# Side-chain substitutions at a nanobody interface with a wheat protein

The target is a xylanase inhibitor C-terminal domain-containing protein from Triticum.

Target sequence: MSEYSFLRFDANIPSQPPPGVHRQSTHILTPTQKSGHSYYVNLAGVRVGNSRVPSVTGEMFRRRRSGVGGCMIDIGTKMTAFVHAAYTHVEQAVRLHLQHRRAHFVQLQGHHLCVHQPAPHHDVLPSMTLHFENCAWLRVMPEHMFMKIVDEAGHQYQCLGLVSAWDMTVIGAMQQINHRFIFDLQASNPTLSFNPEACHLD

Starting nanobody, numbered sequentially along the chain: QVQLVESGGGLVQPRGSLRLSCAASGFTDPPFFMSWYRQAPGKEREMVSTITESGNVINYSDSVKGRFTISRDNAKNTVYLHMNSLKPEDTAVYYCNAISFGPSPWGQGTQVTVSS

Co-folded model of the target and the binder:
């Protein structure tokens, strides 16, 4: 399965998704003026595995009147950063999931949450689901949520590939893989639409 | 250890210009984001601008858009804030911040004072 993201910036109405694929849509609040590739969206909540992270609310992701805060989708950034208050709850939810699956925790320099590489036959690592306003959602599979780390001795680890930020949330490229994103900026109510889509190899 | 050192602040007249620098050390890889923040007396620290590891500018706050330019030099692990058309409301302590997997400390900041 290919791991590519499609980005389309279109002044006109986007084409239909492939058969059997549902297109999700959410509003774009205030587009960034630089480059045109960073757009604000209303993130409403986060699920780890099948469980909603209860302390993470949409209010944490609201852009302030001063222009500070909010949640952006950006293709120029590899990693997703959560505003610190939300990061703390998401990280704890991931940690609890891993504890219930009896993962072997390890501390590695420069990483917040790491475990020894789980056995191949066990589904230890959770997925994450980003919930947007208007009931749109984006699922992030474990291989795009964790980074494999190999130490000098050849030991393998999985480390959470999310970071904490002071006052903003940015959904990075790793969490956009295998999705087509469509920015409809000409509508009276600008929207971001997305759906799963496999890339052609080559 | 990871350190961020801001410099280049000073006293400047309205409509003047100033260039701030933030030197980062102790990172094994370039941070995913480098940001400038500022804090005026009695106000909350607010974001000014953020730039990615690849040099794309994510945003400018509305109050500085068109007047400030953020840039970075990954070879020197340094981020810059070029400030033009300065106004008294730009008076603040300016801080840089880096977002990576490791700790993201704040430096001591550099004071910018815009006075008539």
């Amino acid at each position: 399965m290919s791991e590519y993201s499609f980005l389309r910036f279109d002044a006109n109405i986007p084409s239909q998704p492939p058969p059997g694929v549902h297109r999700q849509s959410t509003h774009i609040l205030t587009p960034t003026q630089k480059s045109g590739h960073s757009y604000y969206v209303n993130l409403a909540g986060v699920r780890v595995g099948n469980s909603r992270v209860p302390s993470v609310t949409g209010e944490m992701f609201r852009r302030r009147r001063s222009g500070v805060g909010g949640c952006m989708i950006d293709i120029g950034t590899k990693m997703t950063a959560f505003v610190h208050a939300a990061y703390t709850h998401v990280e704890q939810a991931v940690r609890l999931h891993l504890q219930h699956r009896r993962a072997h925790f390890v501390q590695l320099q420069g990483h917040h949450l790491c475990v020894h590489q789980p056995a191949p036959h066990h589904d230890v690592l959770p997925s994450m689901t980003l919930h947007f306003e208007n009931c749109a959602w984006l699922r992030v599979m474990p291989e795009h949520m964790f980074m494999k780390i190999v130490d000098e001795a050849g030991h393998q680890y999985q480390c959470l590939g999310l970071v904490s930020a002071w006052d903003m949330t940015v959904i990075g490229a790793m969490q956009q893989i295998n999705h087509r994103f469509i920015f409809d900026l000409q509508a009276s109510n600008p929207t971001l639409s997305f759906n799963p889509e496999a890339c052609h190899l080559d | 250890q990871v350190q961020l050192v801001e410099s280049g602040g000073g006293l400047v007249q309205p409509r003047g210009s100033l260039r701030l620098s933030c030197a980062a050390s102790g990172f094994t890889d370039p941070p995913f984001f480098m940001s400038w923040y500022r804090q005026a007396p009695g106000k909350e620290r607010e974001m000014v601008s953020t730039i990615t590891e690849s040099g794309n500018v994510i945003n400018y706050s509305d109050s500085v858009k068109g007047r400030f330019t953020i840039s970075r030099d990954n070879a020197k692990n340094t981020v810059y804030l070029h400030m033009n058309s300065l106004k008294p409301e730009d008076t603040a302590v300016y801080y840089c911040n880096a977002i990576s997997f490791g700790p993201s400390p704040w430096g001591q900041g550099t004071q910018v004072t815009v006075s008539s």

All structures and binding changes described here are computed predictions rather than measurements.

## CDR2 and CDR3 contacts

The first variant combines T52L in the binder's CDR2 with F101V in its CDR3. T52 only grazes target D74, G76 and T77, whereas F101 lies against target M79, H111, M147, G161 and V163 and hydrogen-bonds through its backbone to H112. Relative to the starting design, predicted binding deteriorates. L52 now rests on target D74, but V101 reaches only M79 and M147. Valine is probably too small to replace the ring, although the substitutions are not separated.

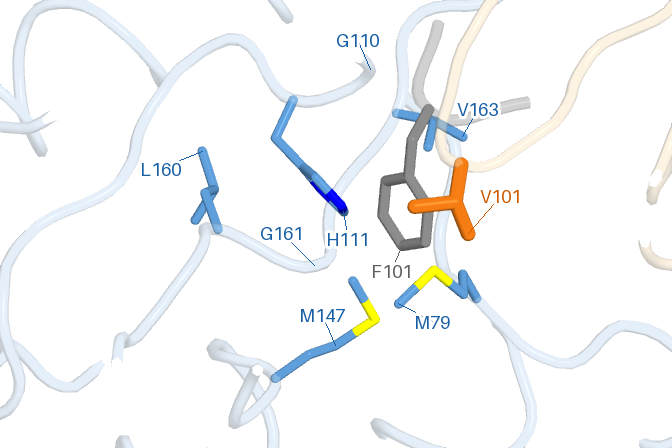
F101V, with the old side chain in gray, the new one in orange, and target residues including M79, H111, M147 and V163 in blue. Dashes in these pictures mark polar contacts in a single prediction; the text counts only contacts that most of the models share.

The starting design remains the current lead and next receives T50S and V57I, at CDR2 positions that touch target M168 and K34, respectively. In this model, the pair appears to leave the binder worse at binding the target. The variant cannot be placed reliably, so its contacts offer no explanation.

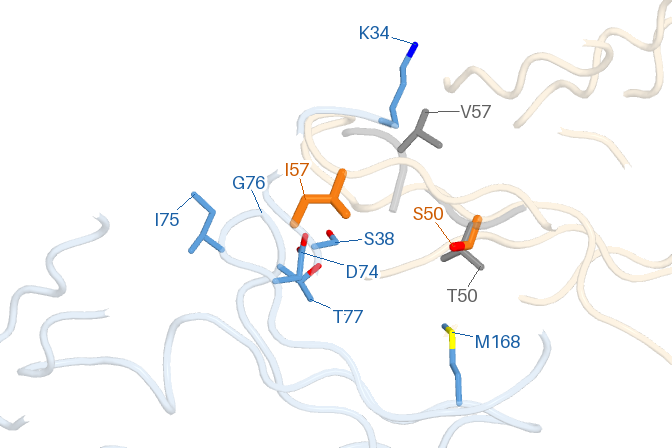
V57I and T50S, superimposed on the earlier design's pose, with target K34, S38, D74 and M168.

I99E alters a CDR3 isoleucine that sits against target V163 and A165. Predicted target engagement is greatly reduced relative to the current lead. No dependable pose emerges, but a likely cause is the cost of stripping water from a carboxylate beside nonpolar side chains that cannot compensate for it.

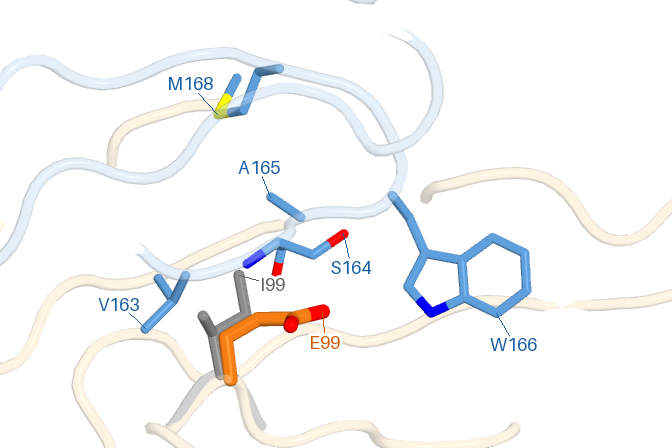
I99E beside target V163, A165 and W166.

I58K is paired with G102N. Binder I58 contacts target M72, and G102 shares a backbone hydrogen bond with target G110. This variant is expected to lose affinity. Its placement is uncertain; lysine may suit the methionine poorly, or CDR3 may need a backbone shape that glycine adopts most easily.

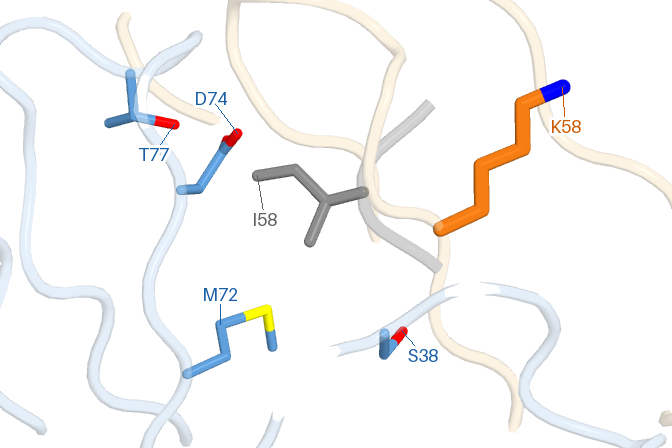
I58K with target S38, M72, D74 and T77.

The next variant combines I58K with G102L, altering the same contacts with target M72 and G110. The computed result is weaker binding, again without a trustworthy pose. Polar and nonpolar replacements for the glycine thus fare alike, but the shared lysine could account for both results.

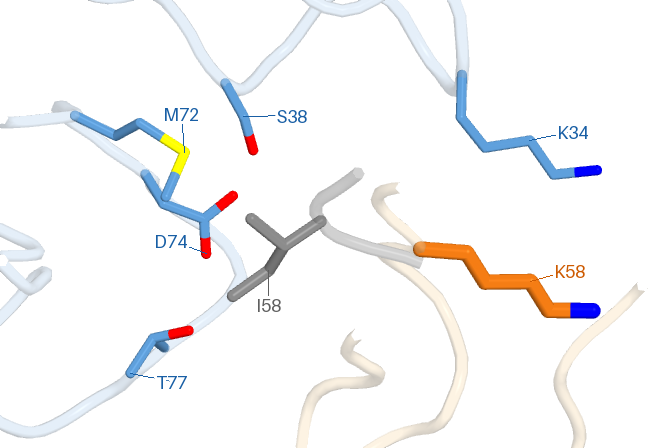
I58K, overlaid on the earlier design's pose, near target K34, S38, M72 and D74.

V57S and I99E together replace the valine touching target K34 and the isoleucine touching target V163 and A165. Relative to the current lead, predicted binding deteriorates sharply. The new contacts are unresolved. Since I99E produces a large loss alone, the result says little about serine at position 57.

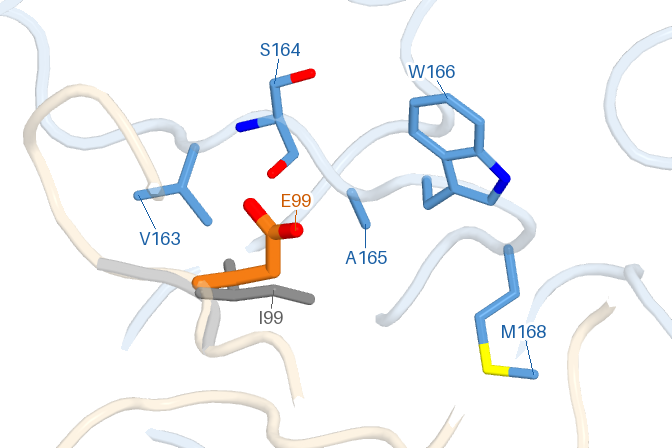
I99E alongside target V163, S164, A165 and M168.

I58R replaces the binder's contact with target M72, while the accompanying S100A changes a CDR3 serine that only brushes target V163. In this model, the substitutions appear to impair binding. The complex is poorly defined, although the result is consistent with a positive charge being unwelcome at position 58.

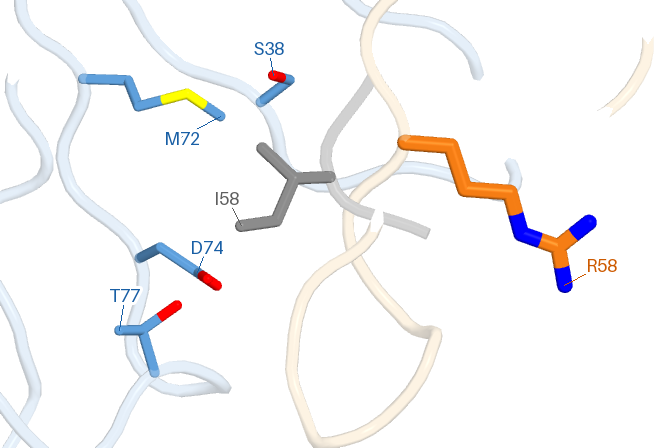
I58R near target S38, M72, D74 and T77.

I58K is then combined with S104Y in CDR3. I58 leans on target M72, whereas S104 has no consistent partner. Modelled engagement is reduced relative to the current lead. K58 makes no lasting contact, while Y104 meets target S164 and binder V57 meets target D74. Losing the nonpolar contact at position 58 is a plausible cause, but none of these variants changes that position alone.

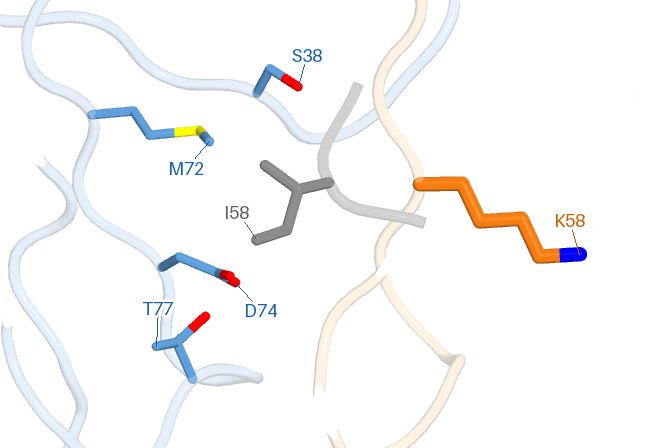
I58K shown with target M72, D74, S38 and T77.

## The aromatic positions and the CDR2 surface

N59V and S100F are also made in the starting design, where N59 hydrogen-bonds to target Y40 and S100 lightly touches target V163. The variant is predicted to gain affinity and becomes the current lead.

Neither new side chain makes much contact: V59 skims target Q33, Y40, G67 and M168, and F100 remains at the margin of V163. Elsewhere, binder F33 gains target A165, S54 gains target G76, and V57 takes over target M72 from I58. The benefit may come from a reseating of the binder, which cannot be assigned to either substitution.

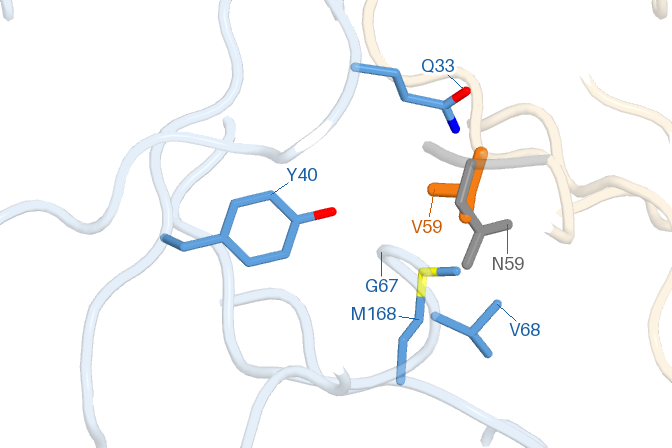
N59V, with the earlier binder superimposed on the variant's pose, among target Q33, Y40, G67 and M168.

On this background, F32W in CDR1 is combined with F101H. F32 lies against target K78, M79 and V163, and F101 against target M79, H111, M147, G161 and V163. Computed binding is much weaker, and no reliable pose is found. Both phenylalanines share a largely nonpolar surface, which tryptophan may crowd and the more polar histidine may match poorly.

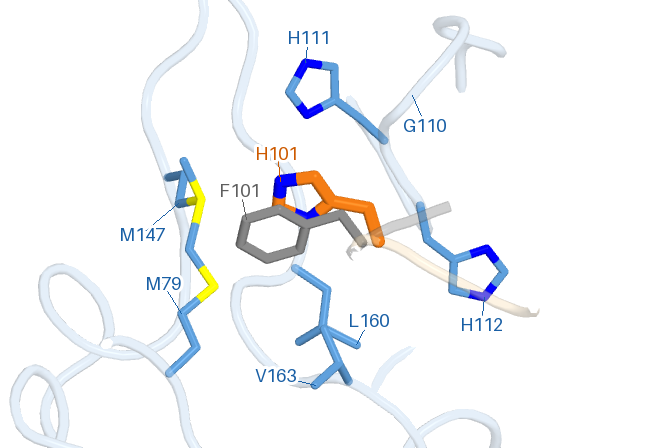
F101H among target M79, H111, H112, M147 and V163.

S54E changes a CDR2 serine resting on target G76. Relative to the current lead, predicted binding is essentially unchanged, and the substitution is not kept. E54 makes only glancing contact with target G76 and K78. Binder M47 gains target M168 and I58 regains target M72, while F33 loses target A165 and V57 loses target M72 and D74. These shifts may roughly cancel.

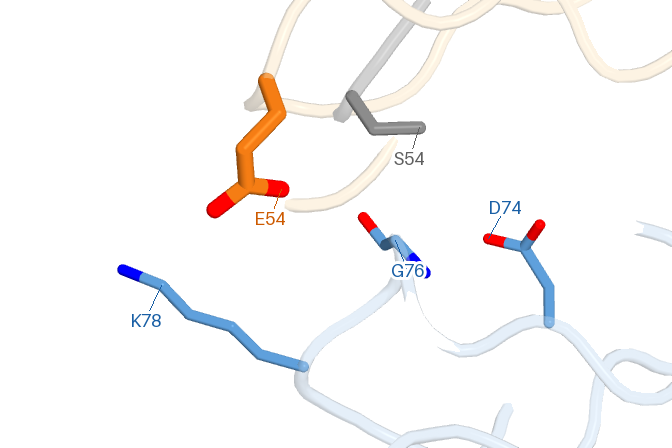
S54E beside target D74, G76 and K78.

F33E replaces a CDR1 ring that contacts target T77, A81, A165, M168 and V170. In this model, it appears to leave the binder far worse at binding the target. The variant has no well-defined placement. Glutamate probably both removes a broad hydrophobic contact and brings charge to a mostly nonpolar patch, much as it does at binder position 99.

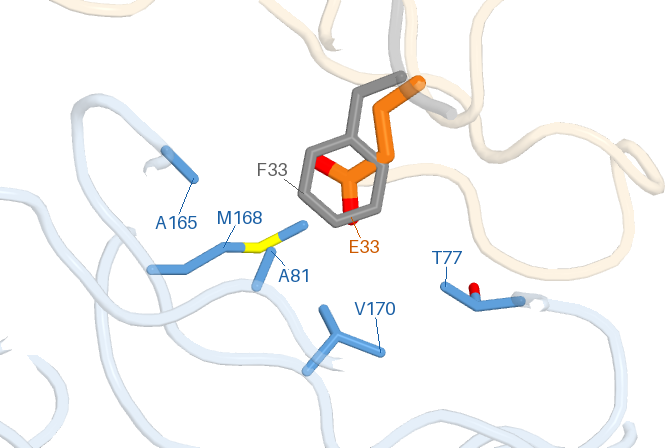
F33E with target T77, A81, A165, M168 and V170.

V57S is next paired with P103G in CDR3. In the current lead, V57 sits against target S38, M72 and D74, and P103 scarcely reaches target H112. Predicted engagement improves, and both substitutions are carried forward.

S57 hydrogen-bonds to target S38 and D74, while G103 stays peripheral to H112. Binder T52 also bonds to target D74, S104 bonds to target W166, and V59 meets target M72. Binder F32 loses its contact with target K78, and N97 its bond to target W166. Hydroxyl groups suit an aspartate, and glycine may relax CDR3, so either change could be responsible.

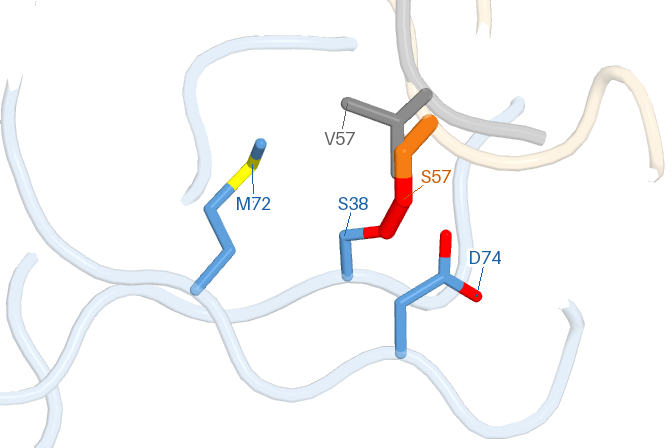
V57S next to target S38, M72 and D74.

F101Y adds a hydroxyl to the ring that now contacts target M147, G161 and V163. The variant is expected to gain affinity and becomes the current lead. Y101 lies against target M79, H111, H112, M147, L160 and V163 and hydrogen-bonds to the L160 backbone. Target S38, meanwhile, exchanges its bond with binder S57 for one with the I58 backbone. The gain belongs to this single substitution. Unlike valine or histidine, tyrosine preserves the six-membered ring, and its hydroxyl probably anchors that ring in place.

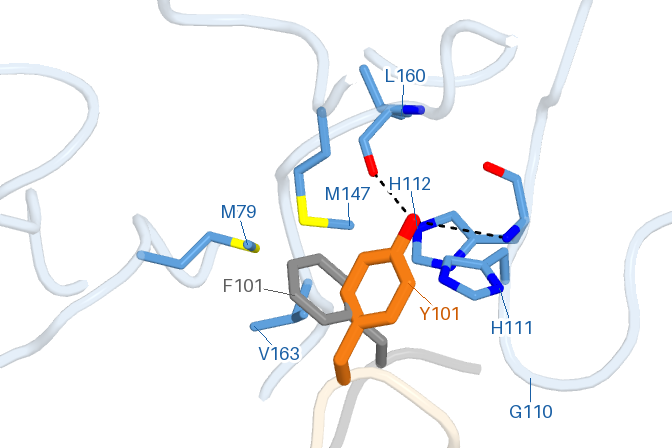
F101Y among target M79, H111, H112, M147, L160 and V163.

## Around target D74 and W166

S54E and S104Y are introduced together. S54 touches target G76, and S104 both rests against and hydrogen-bonds to target W166. Computed binding is much weaker than that of the current lead.

E54 has no stable partner. Y104 contacts target H84, S164, A165 and W166, with a hydrogen bond to H84. Binder Y37 gains target W166 and F33 gains target T77, but F33 leaves target A81 and A165, and T52 loses its bond to target D74. The tyrosine's broader contact apparently fails to offset the disturbance elsewhere.

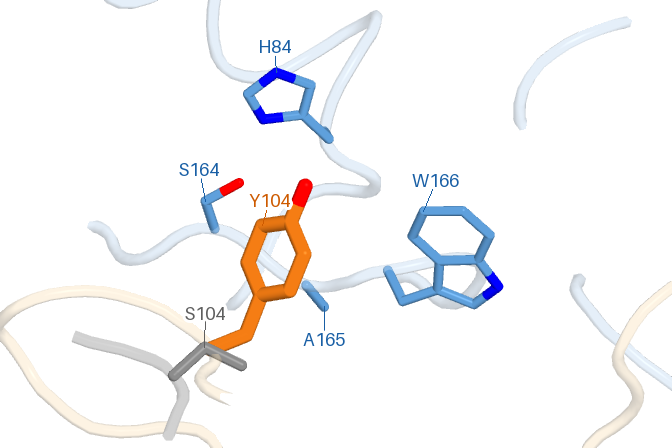
S104Y with target H84, S164, A165 and W166.

N56G and S57V alter adjacent CDR2 residues: N56 forms a backbone hydrogen bond with target H37, and S57 bonds to target D74. Predicted binding stays about the same, and the current lead is retained. G56 makes no persistent contact, while V57 settles against target M72 and D74. Packing may compensate for the lost hydrogen bonds, which cautions against crediting the earlier V57S and P103G gain to serine alone.

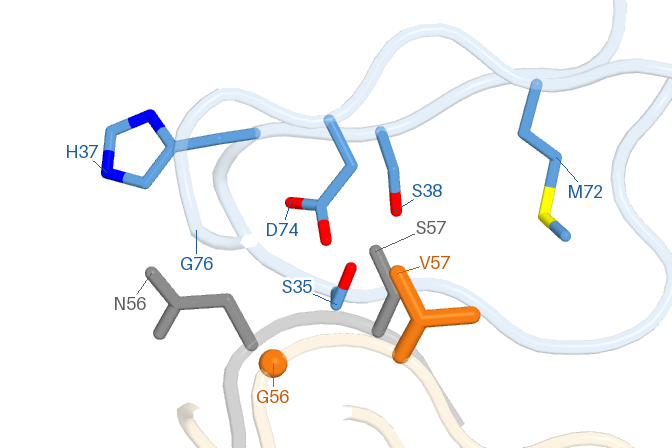
S57V and N56G near target H37, S38, M72 and D74.

S57H and V59F enlarge the serine bonded to target D74 and the valine touching target M72 and M168. In this model, the pair appears to weaken binding. H57 contacts target G36, H37 and D74, hydrogen-bonding to D74 and the H37 backbone, and F59 keeps the valine's partners. However, binder T52, N56 and I58 lose their respective bonds to target D74, H37 and S38. The added bulk may push CDR2 out of register.

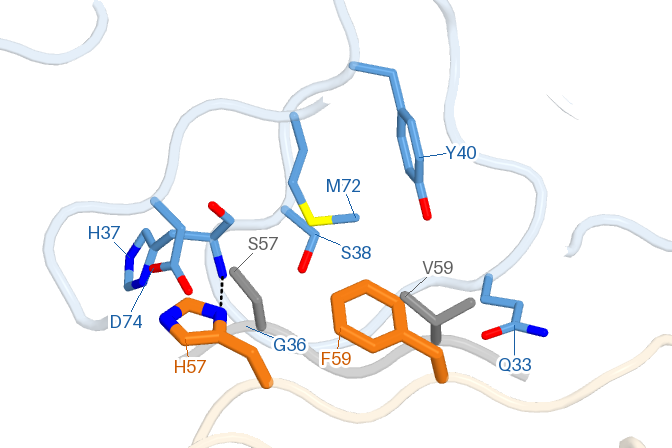
S57H and V59F with target G36, H37, S38, M72 and D74.

S104Y alone replaces the serine that touches and hydrogen-bonds to target W166. Predicted engagement is reduced relative to the current lead. Y104 lies against target S164 and W166 without that bond, suggesting that a small polar residue fits better. The loss is smaller than with S54E included, so glutamate appears to add a penalty here despite being neutral in an earlier background.

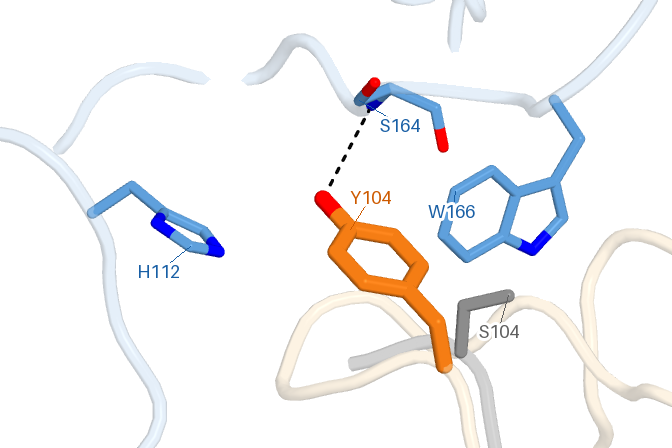
S104Y beside target H112, S164 and W166.

## The interface as a whole

The best design overall is the F101Y variant, which also carries V57S, N59V, S100F and P103G. It is predicted to bind far better than the starting nanobody, although confidence in its modelled interface is only moderate.

Final sequence: QVQLVESGGGLVQPRGSLRLSCAASGFTDPPFFMSWYRQAPGKEREMVSTITESGNSIVYSDSVKGRFTISRDNAKNTVYLHMNSLKPEDTAVYYCNAIFYGGSPWGQGTQVTVSS

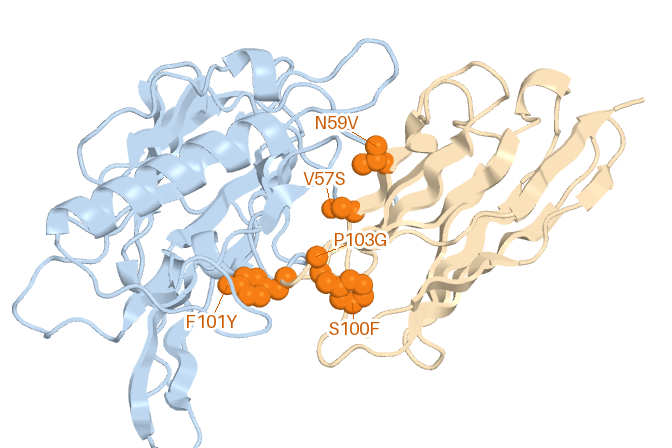
The final complex, with the target in pale blue, the binder in pale orange, and side chains that differ from the start as orange spheres.

The predictions favor a hydrophobic core on the binder: F32 against target M79 and V163, F33 against target A81 and A165, and I99 against target A165. Position 101 is best served by tyrosine, whose ring covers target M79, M147 and V163 while its hydroxyl reaches the L160 backbone. The framework also contributes, with Y37 bonding to target D167 and W106 resting on target W166, though neither is varied.

Around this core, the predictions favor compact side chains. Binder T52 and S57 offer hydroxyls to target D74, S104 offers one to target W166, and V59 covers target M72 and M168. Valine is also tolerated at position 57, at least alongside G56, while F100 and G103 are supported only as members of pairs.

The clearest substitutions to avoid are glutamate at binder position 33 or 99 and tyrosine at 104. Paired changes argue more tentatively against positive charge at 58, valine or histidine at 101, and added bulk at 57 and 59. On this modelled surface, a larger side chain seems to help only when it leaves the surrounding network of contacts largely intact.